# A nanobody against a cyanobacterial beta-N-acetylhexosaminidase

The target was a beta-N-acetylhexosaminidase from Cyanobacteriota, possibly a single domain of it: MAWVFSLSAECGTKQSEAEQFAQYFNQISWTISNGTHSQCRAEIFQDIEENWWCRVCPSGISEIGIDTPESAYLMTEIGIFLYHSLRFAPPFRYALVGMEVDEFRTYSELIEESALVFPGLVLAEAVWQATGSDSVFRSFSLGYVWKPYEGEVYRPLIASPDLKNKLDELLSVG

The starting binder was a 113-residue nanobody: QVQLQESGGGLVQPGGSLRLSCAASGTDFSSDAMGWYRQAPGKERELVASILSESLIMYAESVEGRFTISRDNVKNTLYLQMNSLKPEDTAMYYCRDTYPSSWGQGTQVTVSS

Folding the sequences together gives this model.
């Protein structure tokens, strides 16, 4: 199964704002700790509420997900670089880094679920106020708050069919 | 409030080098994300390089391998070492502190034969 590790940012109602956001990310790169040169590919799309998103996919990581502790550490490092880069990005309304985070919440869903908090969720101040100004959020940058990112988690039973099978065998003994 | 002062710009031949400095005064910037931007005439300002720590550095692809950003937290100074300069690097260069968000006045870099 292919997994998409990305930064997804909701940029509001104007396509041009999402395009500026995407252009910013398409022009940047970094070298991660294993020596790999990583570069972002950013694409825009529109959600069911007609708000524009940008999905930023970094290169240099496996597309098969977090299948080892080493891949979790690597994705965490890339996540940290994505958040660093986000502090210099053009305006957006809210954003999250993680696996399968494309349009993780539409704006209406985010407002209705204002108590729902993802580690790494970044909110523009106006969105934070609209979601109830929860005090768990800390300053991220001028005009932005976040629930600090906690990294990516290796889960052996999800990542290893062999371990999962052994557990299933154990659990089936009557 | 952070006050930023850029210096080190000038006229240089293609292939030459310059080192830009950005002196910060006011509060501690050692935990701030800092960056260099540039703006050529008639173009939008673009990020050139940014740094949070020695292990958390980002470059625009157009300058990767030629420019090096660094920071001296004791001197409260941000640097940009620019090597192998090209005419397309000609621009006003700005230093930025993202928290609190502030900009310097800029320093002109001109690369021409």
């Amino acid at each position: 199964m292919a997994w998409v590790f990305s930064l997804s940012a909701e940029c509001g109602t104007k396509q041009s704002e999402a395009e500026q956001f995407a252009q910013y990310f398409n022009q940047i790169s970094w070298t991660i700790s294993n020596g790999t040169h990583s570069q972002c590919r950013a694409e825009i799309f529109q959600d069911i509420e007609e708000n524009w998103w940008c999905r930023v996919c970094p290169s240099g990581i496996s597309e098969i997900g977090i299948d080892t502790p080493e891949s979790a550490y690597l994705m965490t490092e890339i996540g940290i670089f994505l958040y660093h880069s986000l502090r210099f990005a053009p305006p957006f309304r809210y954003a999250l880094v993680g696996m399968e985070v494309d349009e993780f919440r539409t704006y209406s869903e985010l407002i209705e679920e204002s108590a729902l908090v993802f580690p790494g969720l970044v909110l523009a101040e106006a969105v934070w106020q609209a979601t109830g100004s929860d005090s768990v959020f800390r300053s991220f940058s001028l005009g932005y708050v976040w629930k600090p990112y906690e990294g990516e988690v290796y889960r052996p039973l999800i990542a290893s069919p062999d371990l999962k099978n052994k557990l299933d065998e154990l659990l089936s003994v009557g | 409030q952070v006050q930023l002062q850029e210096s080190g710009g000038g006229l240089v031949q293609p292939g030459g080098s310059l080192r830009l400095s950005c002196a910060a005064s006011g509060t501690d910037f050692s935990s701030d994300a800092m960056g260099w931007y540039r703006q050529a005439p008639g173009k939008e300002r673009e990020l050139v390089a940014s740094i949070l720590s020695e292990s958390l550095i980002m470059y625009a692809e157009s300058v990767e391998g030629r420019f090096t950003i660094s920071r001296d937290n004791v001197k409260n100074t941000l640097y940009l070492q620019m090597n192998s300069l090209k005419p397309e690097d000609t621009a006003m260069y700005y230093c930025r502190d993202t928290y609190p968000s502030s900009w310097g006045q800029g320093t002109q870099v001109t690369v021409s034969s």

The site included a target helix bearing I80, F81, H84, S85 and F88, a strand running from I28 to T31, and a stretch around L142. The binder's A33, Y37, L47, S50 and T98 surrounded the target's F88 ring, while CDR2 met the helix and strand, and CDR3 reached target L142.

Residues are numbered sequentially along each chain, without an antibody numbering scheme. All structures and outcomes here were computed, and none was measured in a laboratory. Each design was built from, and compared with, the best one so far, called the reference.

## The three CDRs

The first design combined L52→N, Y59→W and Y99→E, and its predicted annotation was affinity-reducing. In the reference, the binder's L52 grazed target H84 and R87, Y59 made a backbone hydrogen bond with target S29, and Y99 rested on target S141 and L142. The variant had no reliable pose, and the loss could not be assigned to any one mutation.

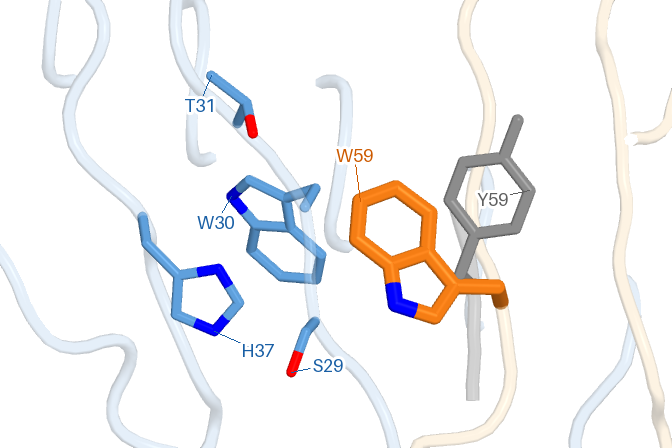
Y59→W near target S29, W30, T31 and H37, with the old side chain gray, the new one orange and target residues blue. The close-ups each come from a single predicted structure, whose polar contacts are dashed; some don't hold up in repeat predictions, and the text doesn't count them.

With G35→S in CDR1, the nanobody was expected to bind the target worse. The glycine had lain just within reach of target F88, and the serine variant could not be placed with confidence. A polar hydroxyl may have been poorly accommodated so close to the ring.

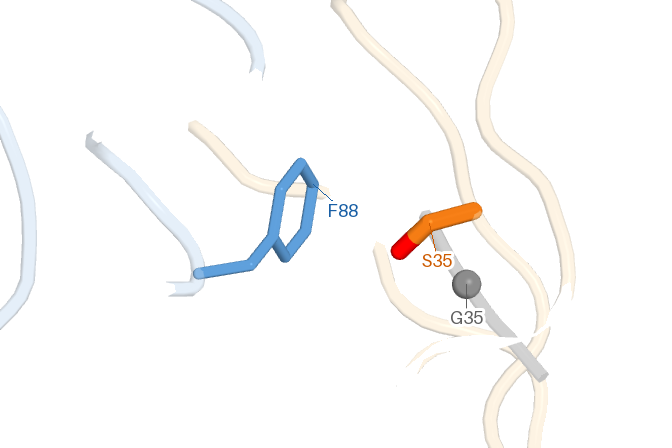
G35→S beside target F88.

## CDR2 along the helix and strand

Together, M58→V and S101→H were predicted to strengthen binding. The binder's M58 had touched target I28, W30 and S85. Valine kept the first two and met H84 in place of S85, so a compact hydrophobic group plausibly sufficed between strand and helix. H101 lay against target L142, as serine had.

Elsewhere, the binder's T98 gained a backbone hydrogen bond with target L142, and E61 shifted its packing from target Q39 to Q27. Neither mutation was tested alone, and both entered the reference.

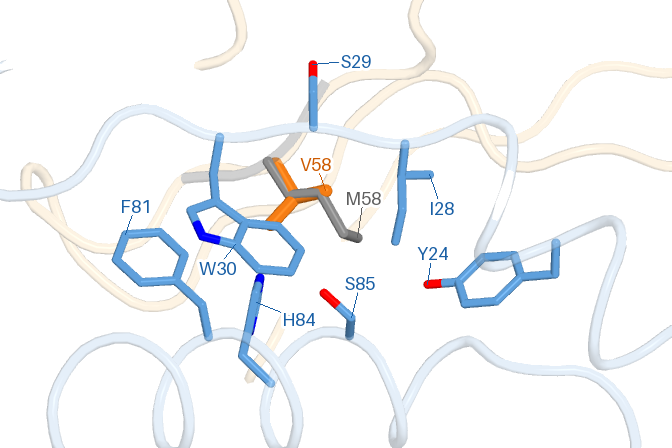
M58→V among target residues including I28, W30, H84 and S85.

The design with L56→D and Y99→S was judged a worse binder in the prediction. The binder's L56 had covered target I80 and F81, and Y99 had touched target S139. No dependable pose emerged. A carboxylate is an unlikely partner for that greasy patch, although the loss of the tyrosine could also have mattered.

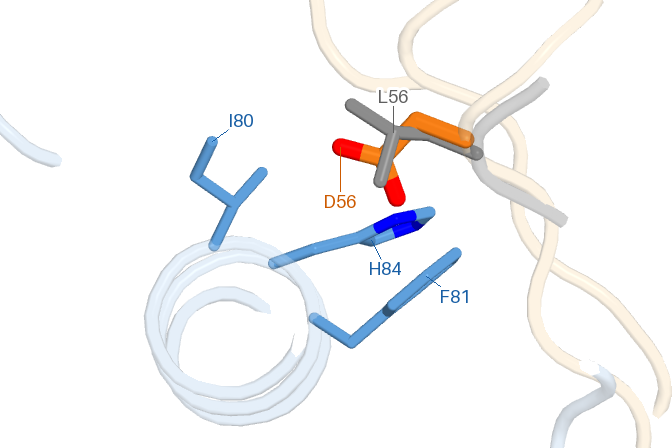
L56→D facing target I80, F81 and H84.

The computed verdict on M34→A, L56→R and Y59→M was a large reduction in affinity, again without a trustworthy pose. Before mutation, the binder's M34 had skimmed target F88, L56 had sat on target I80 and F81, and Y59 had paired with the backbone of target S29. Charge at position 56 was again a suspect, but M34 usually points into a nanobody's core, so shrinking it might also have disturbed the fold.

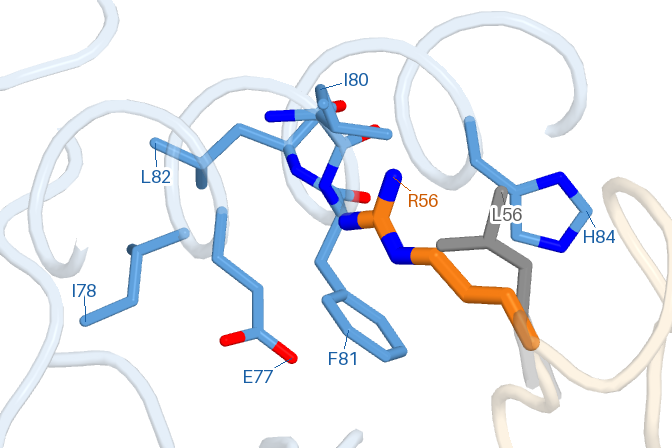
L56→R, laid onto the earlier design's pose, near target E77, I80, F81 and H84.

S50→P was expected to make the nanobody bind far worse. The serine had hydrogen-bonded to target H84 and pressed against target F88, whereas the proline variant found no convincing placement. Proline lacks both the hydroxyl and a backbone NH, so it probably removed that bond and may have distorted the binder's strand.

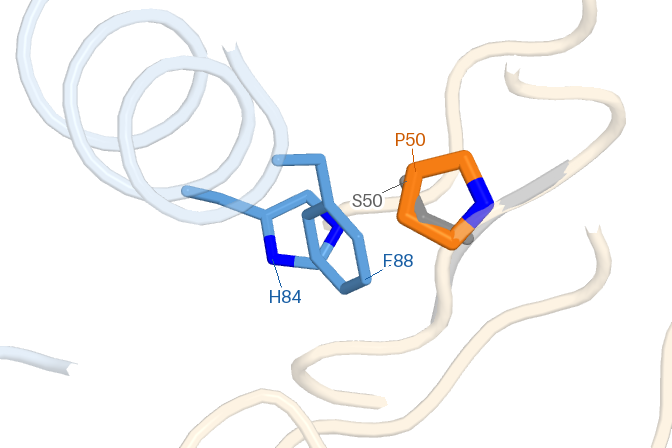
S50→P, laid onto the earlier design's pose, with target H84 and F88.

The calculation had S55→T weakening binding sharply. The serine had only brushed target F81, yet the threonine variant had no reliable pose. The contacts did not explain so large an effect from one added methyl group.

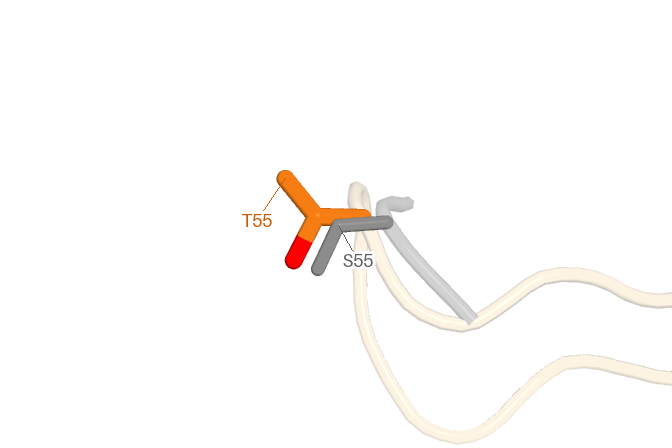
S55→T, with no target residue close enough to be drawn.

At the same position, S55→R was judged better in predicted binding. Arginine, like serine, made only glancing contact with target F81. The differences appeared elsewhere: the binder's Y99 gained packing with target F88, A89 and P90, while T98 lost its contact with target F88 and its bond to L142, and E61 lost contact with target I28. No direct interaction of the arginine accounted for the gain. R55 was carried forward.

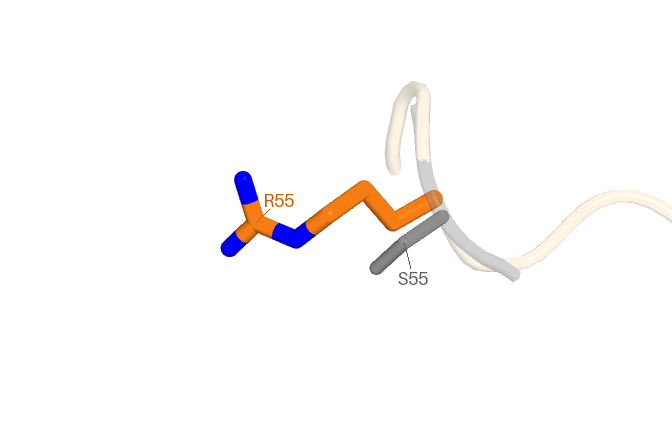
S55→R, with no target residue near enough to appear.

## CDR2 and CDR3 at opposite sides of the site

The combination of L56→I, T98→A and P100→S was annotated as affinity-enhancing in the model. Isoleucine preserved leucine's contacts with target I80, F81 and H84, keeping that patch under a hydrophobic side chain. T98 had rested on target S141, whereas alanine lay against target R87 and F88 and restored the backbone bond to L142. S100 just reached target L142, where proline had made no lasting contact.

The binder's Y99 also moved from target F88, A89 and P90 to F140 and S141, and L52 settled onto target H84. A smaller residue at 98 and a freer backbone at 100 may have helped CDR3 seat itself, but the effects were not separated. All three mutations joined the reference.

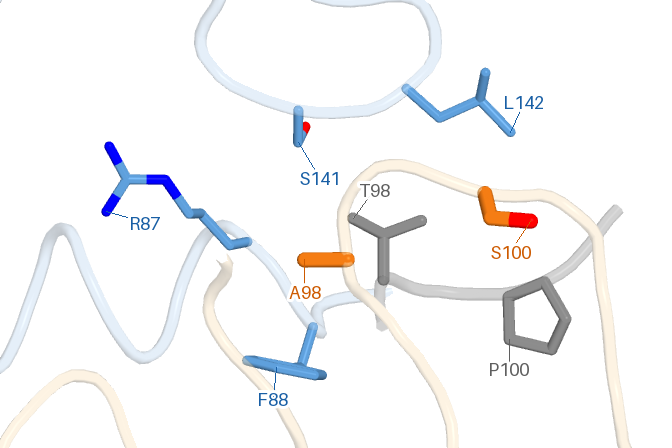
T98→A and P100→S near target R87, F88, S141 and L142.

With L52→S, binding was expected to be much worse. Leucine had leaned on target H84, and serine hardly reached it. The binder's E61 gained a hydrogen bond and packing with target Q39, which evidently did not compensate. Lost cover over the histidine was one possible cause, though a serine could also have altered the shape of CDR2.

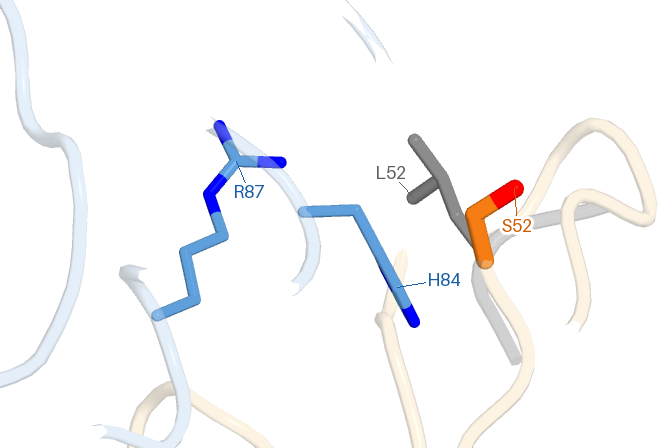
L52→S beside target H84 and R87.

R55→S with V58→I was predicted to weaken binding. Position 55 remained at the fringe of target F81. Isoleucine kept valine's contacts with target I28, W30 and H84 and added S85, and the binder's E61 again engaged target Q39. Added contacts thus did not guarantee improvement. Undoing the earlier arginine gain may have been responsible, but the isoleucine could not be cleared.

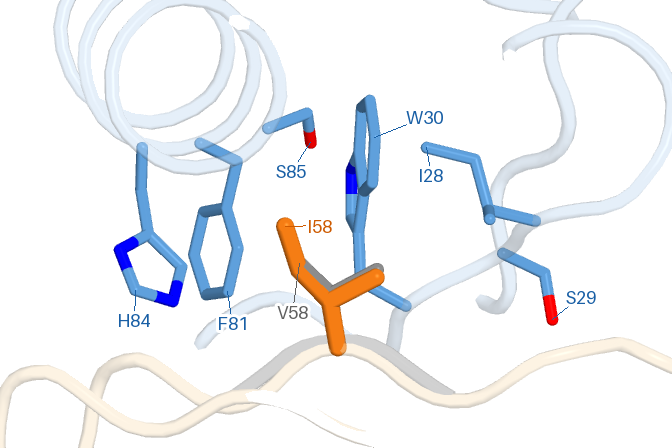
V58→I among target residues including I28, W30, H84 and S85.

## Around target F88 and L142

The G35→L and R96→K design was judged far worse in computed binding, and its pose was unresolved. The binder's G35 had been marginally in contact with target F88, and R96 with target R87 and F88. Lysine conserved the charge, while leucine added considerable bulk beside the ring. Crowding was therefore a reasonable guess, though not an isolated effect.

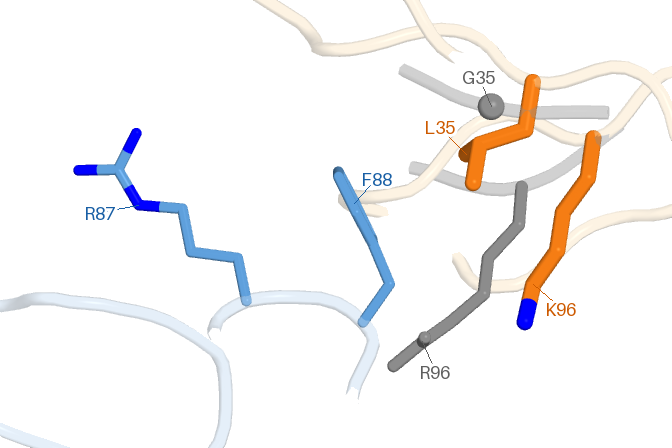
G35→L and R96→K near target R87 and F88.

The predicted annotation for G35→A was affinity-neutral. Alanine made fuller contact with target F88 than glycine had, but the binder's L47 lost its own contact with that ring. The space seemed to admit a methyl group only by trading one contact for another. The reference kept glycine.

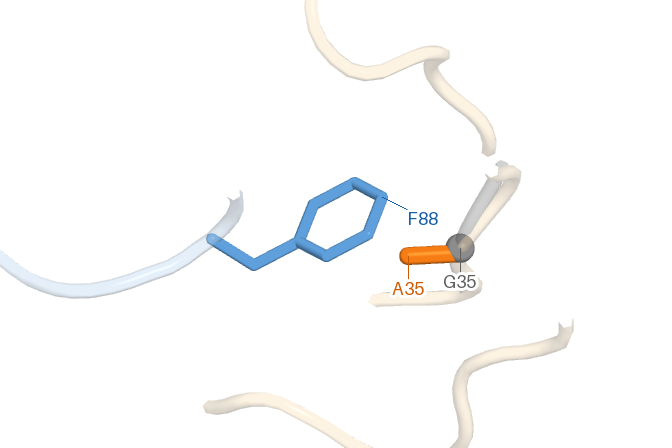
G35→A against target F88.

With H101→G, the nanobody was expected to bind better. Histidine had rested against target L142, which glycine scarcely touched. Meanwhile the binder's Y99 gave up packing on target S141 and formed a backbone hydrogen bond with L142. Removing the side chain may have let the CDR3 backbone fit the target more closely. G101 was retained.

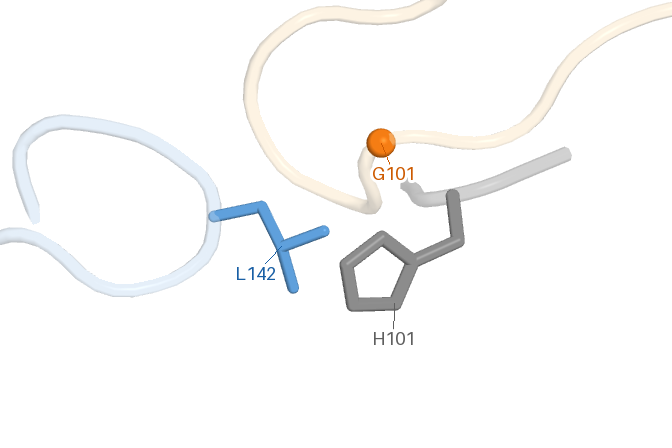
H101→G near target L142.

L52→G with Y99→F was predicted to leave binding about unchanged, so the reference stood. Phenylalanine kept tyrosine's bond to target L142, as a backbone interaction would allow. Glycine gave up most of leucine's contact with target H84, much as serine had, yet this design did not suffer. Lost packing alone therefore seemed insufficient to explain L52→S, unless F99 was compensating here.

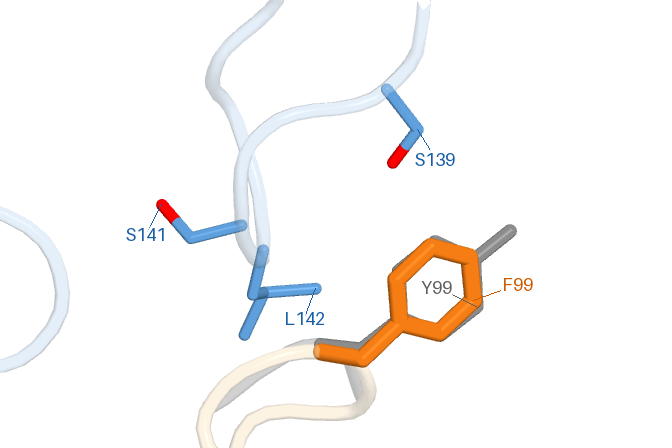
Y99→F near target S139, S141 and L142.

## The whole interface

The best design overall carried S55→R, L56→I, M58→V, T98→A, P100→S and S101→G relative to the start. It had a confidently modelled interface and was predicted to bind far better than the starting nanobody.

Its sequence was: QVQLQESGGGLVQPGGSLRLSCAASGTDFSSDAMGWYRQAPGKERELVASILSERIIVYAESVEGRFTISRDNVKNTLYLQMNSLKPEDTAMYYCRDAYSGSWGQGTQVTVSS

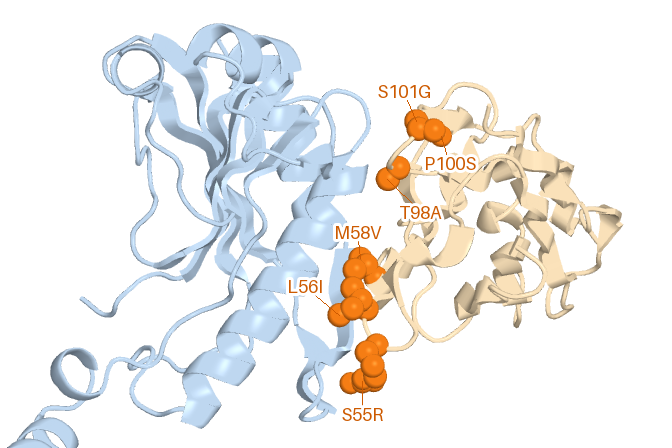
The final complex, with the target pale blue, the binder pale orange and side chains that differ from the start shown as orange spheres.

The predictions favored a binder that enclosed target F88 with A33, Y37, L47, S50 and A98, with Y37 also hydrogen-bonding to its backbone. Position 35 suited glycine or alanine, and S50 supplied a hydrogen bond to target H84. Along the helix, the favored design placed hydrophobic side chains at 52, 56 and 58: leucine on target H84, isoleucine over I80 and F81, and valine reaching across to I28 and W30. Arginine was preferred at 55, for reasons the contacts left unclear.

Backbone hydrogen bonds held the edges, joining the binder's Y59 to target S29, E61 to target Q27, and A98 and Y99 to target L142. The binder's E64 added hydrogen bonds to target S29 and H37. In CDR3, the predictions favored small residues at 98, 100 and 101 around an aromatic residue at 99.

They argued against serine at 35 or 52, proline at 50 and threonine at 55. Charge at 56 and bulk at 35 also looked best avoided, although those were only tested alongside other mutations.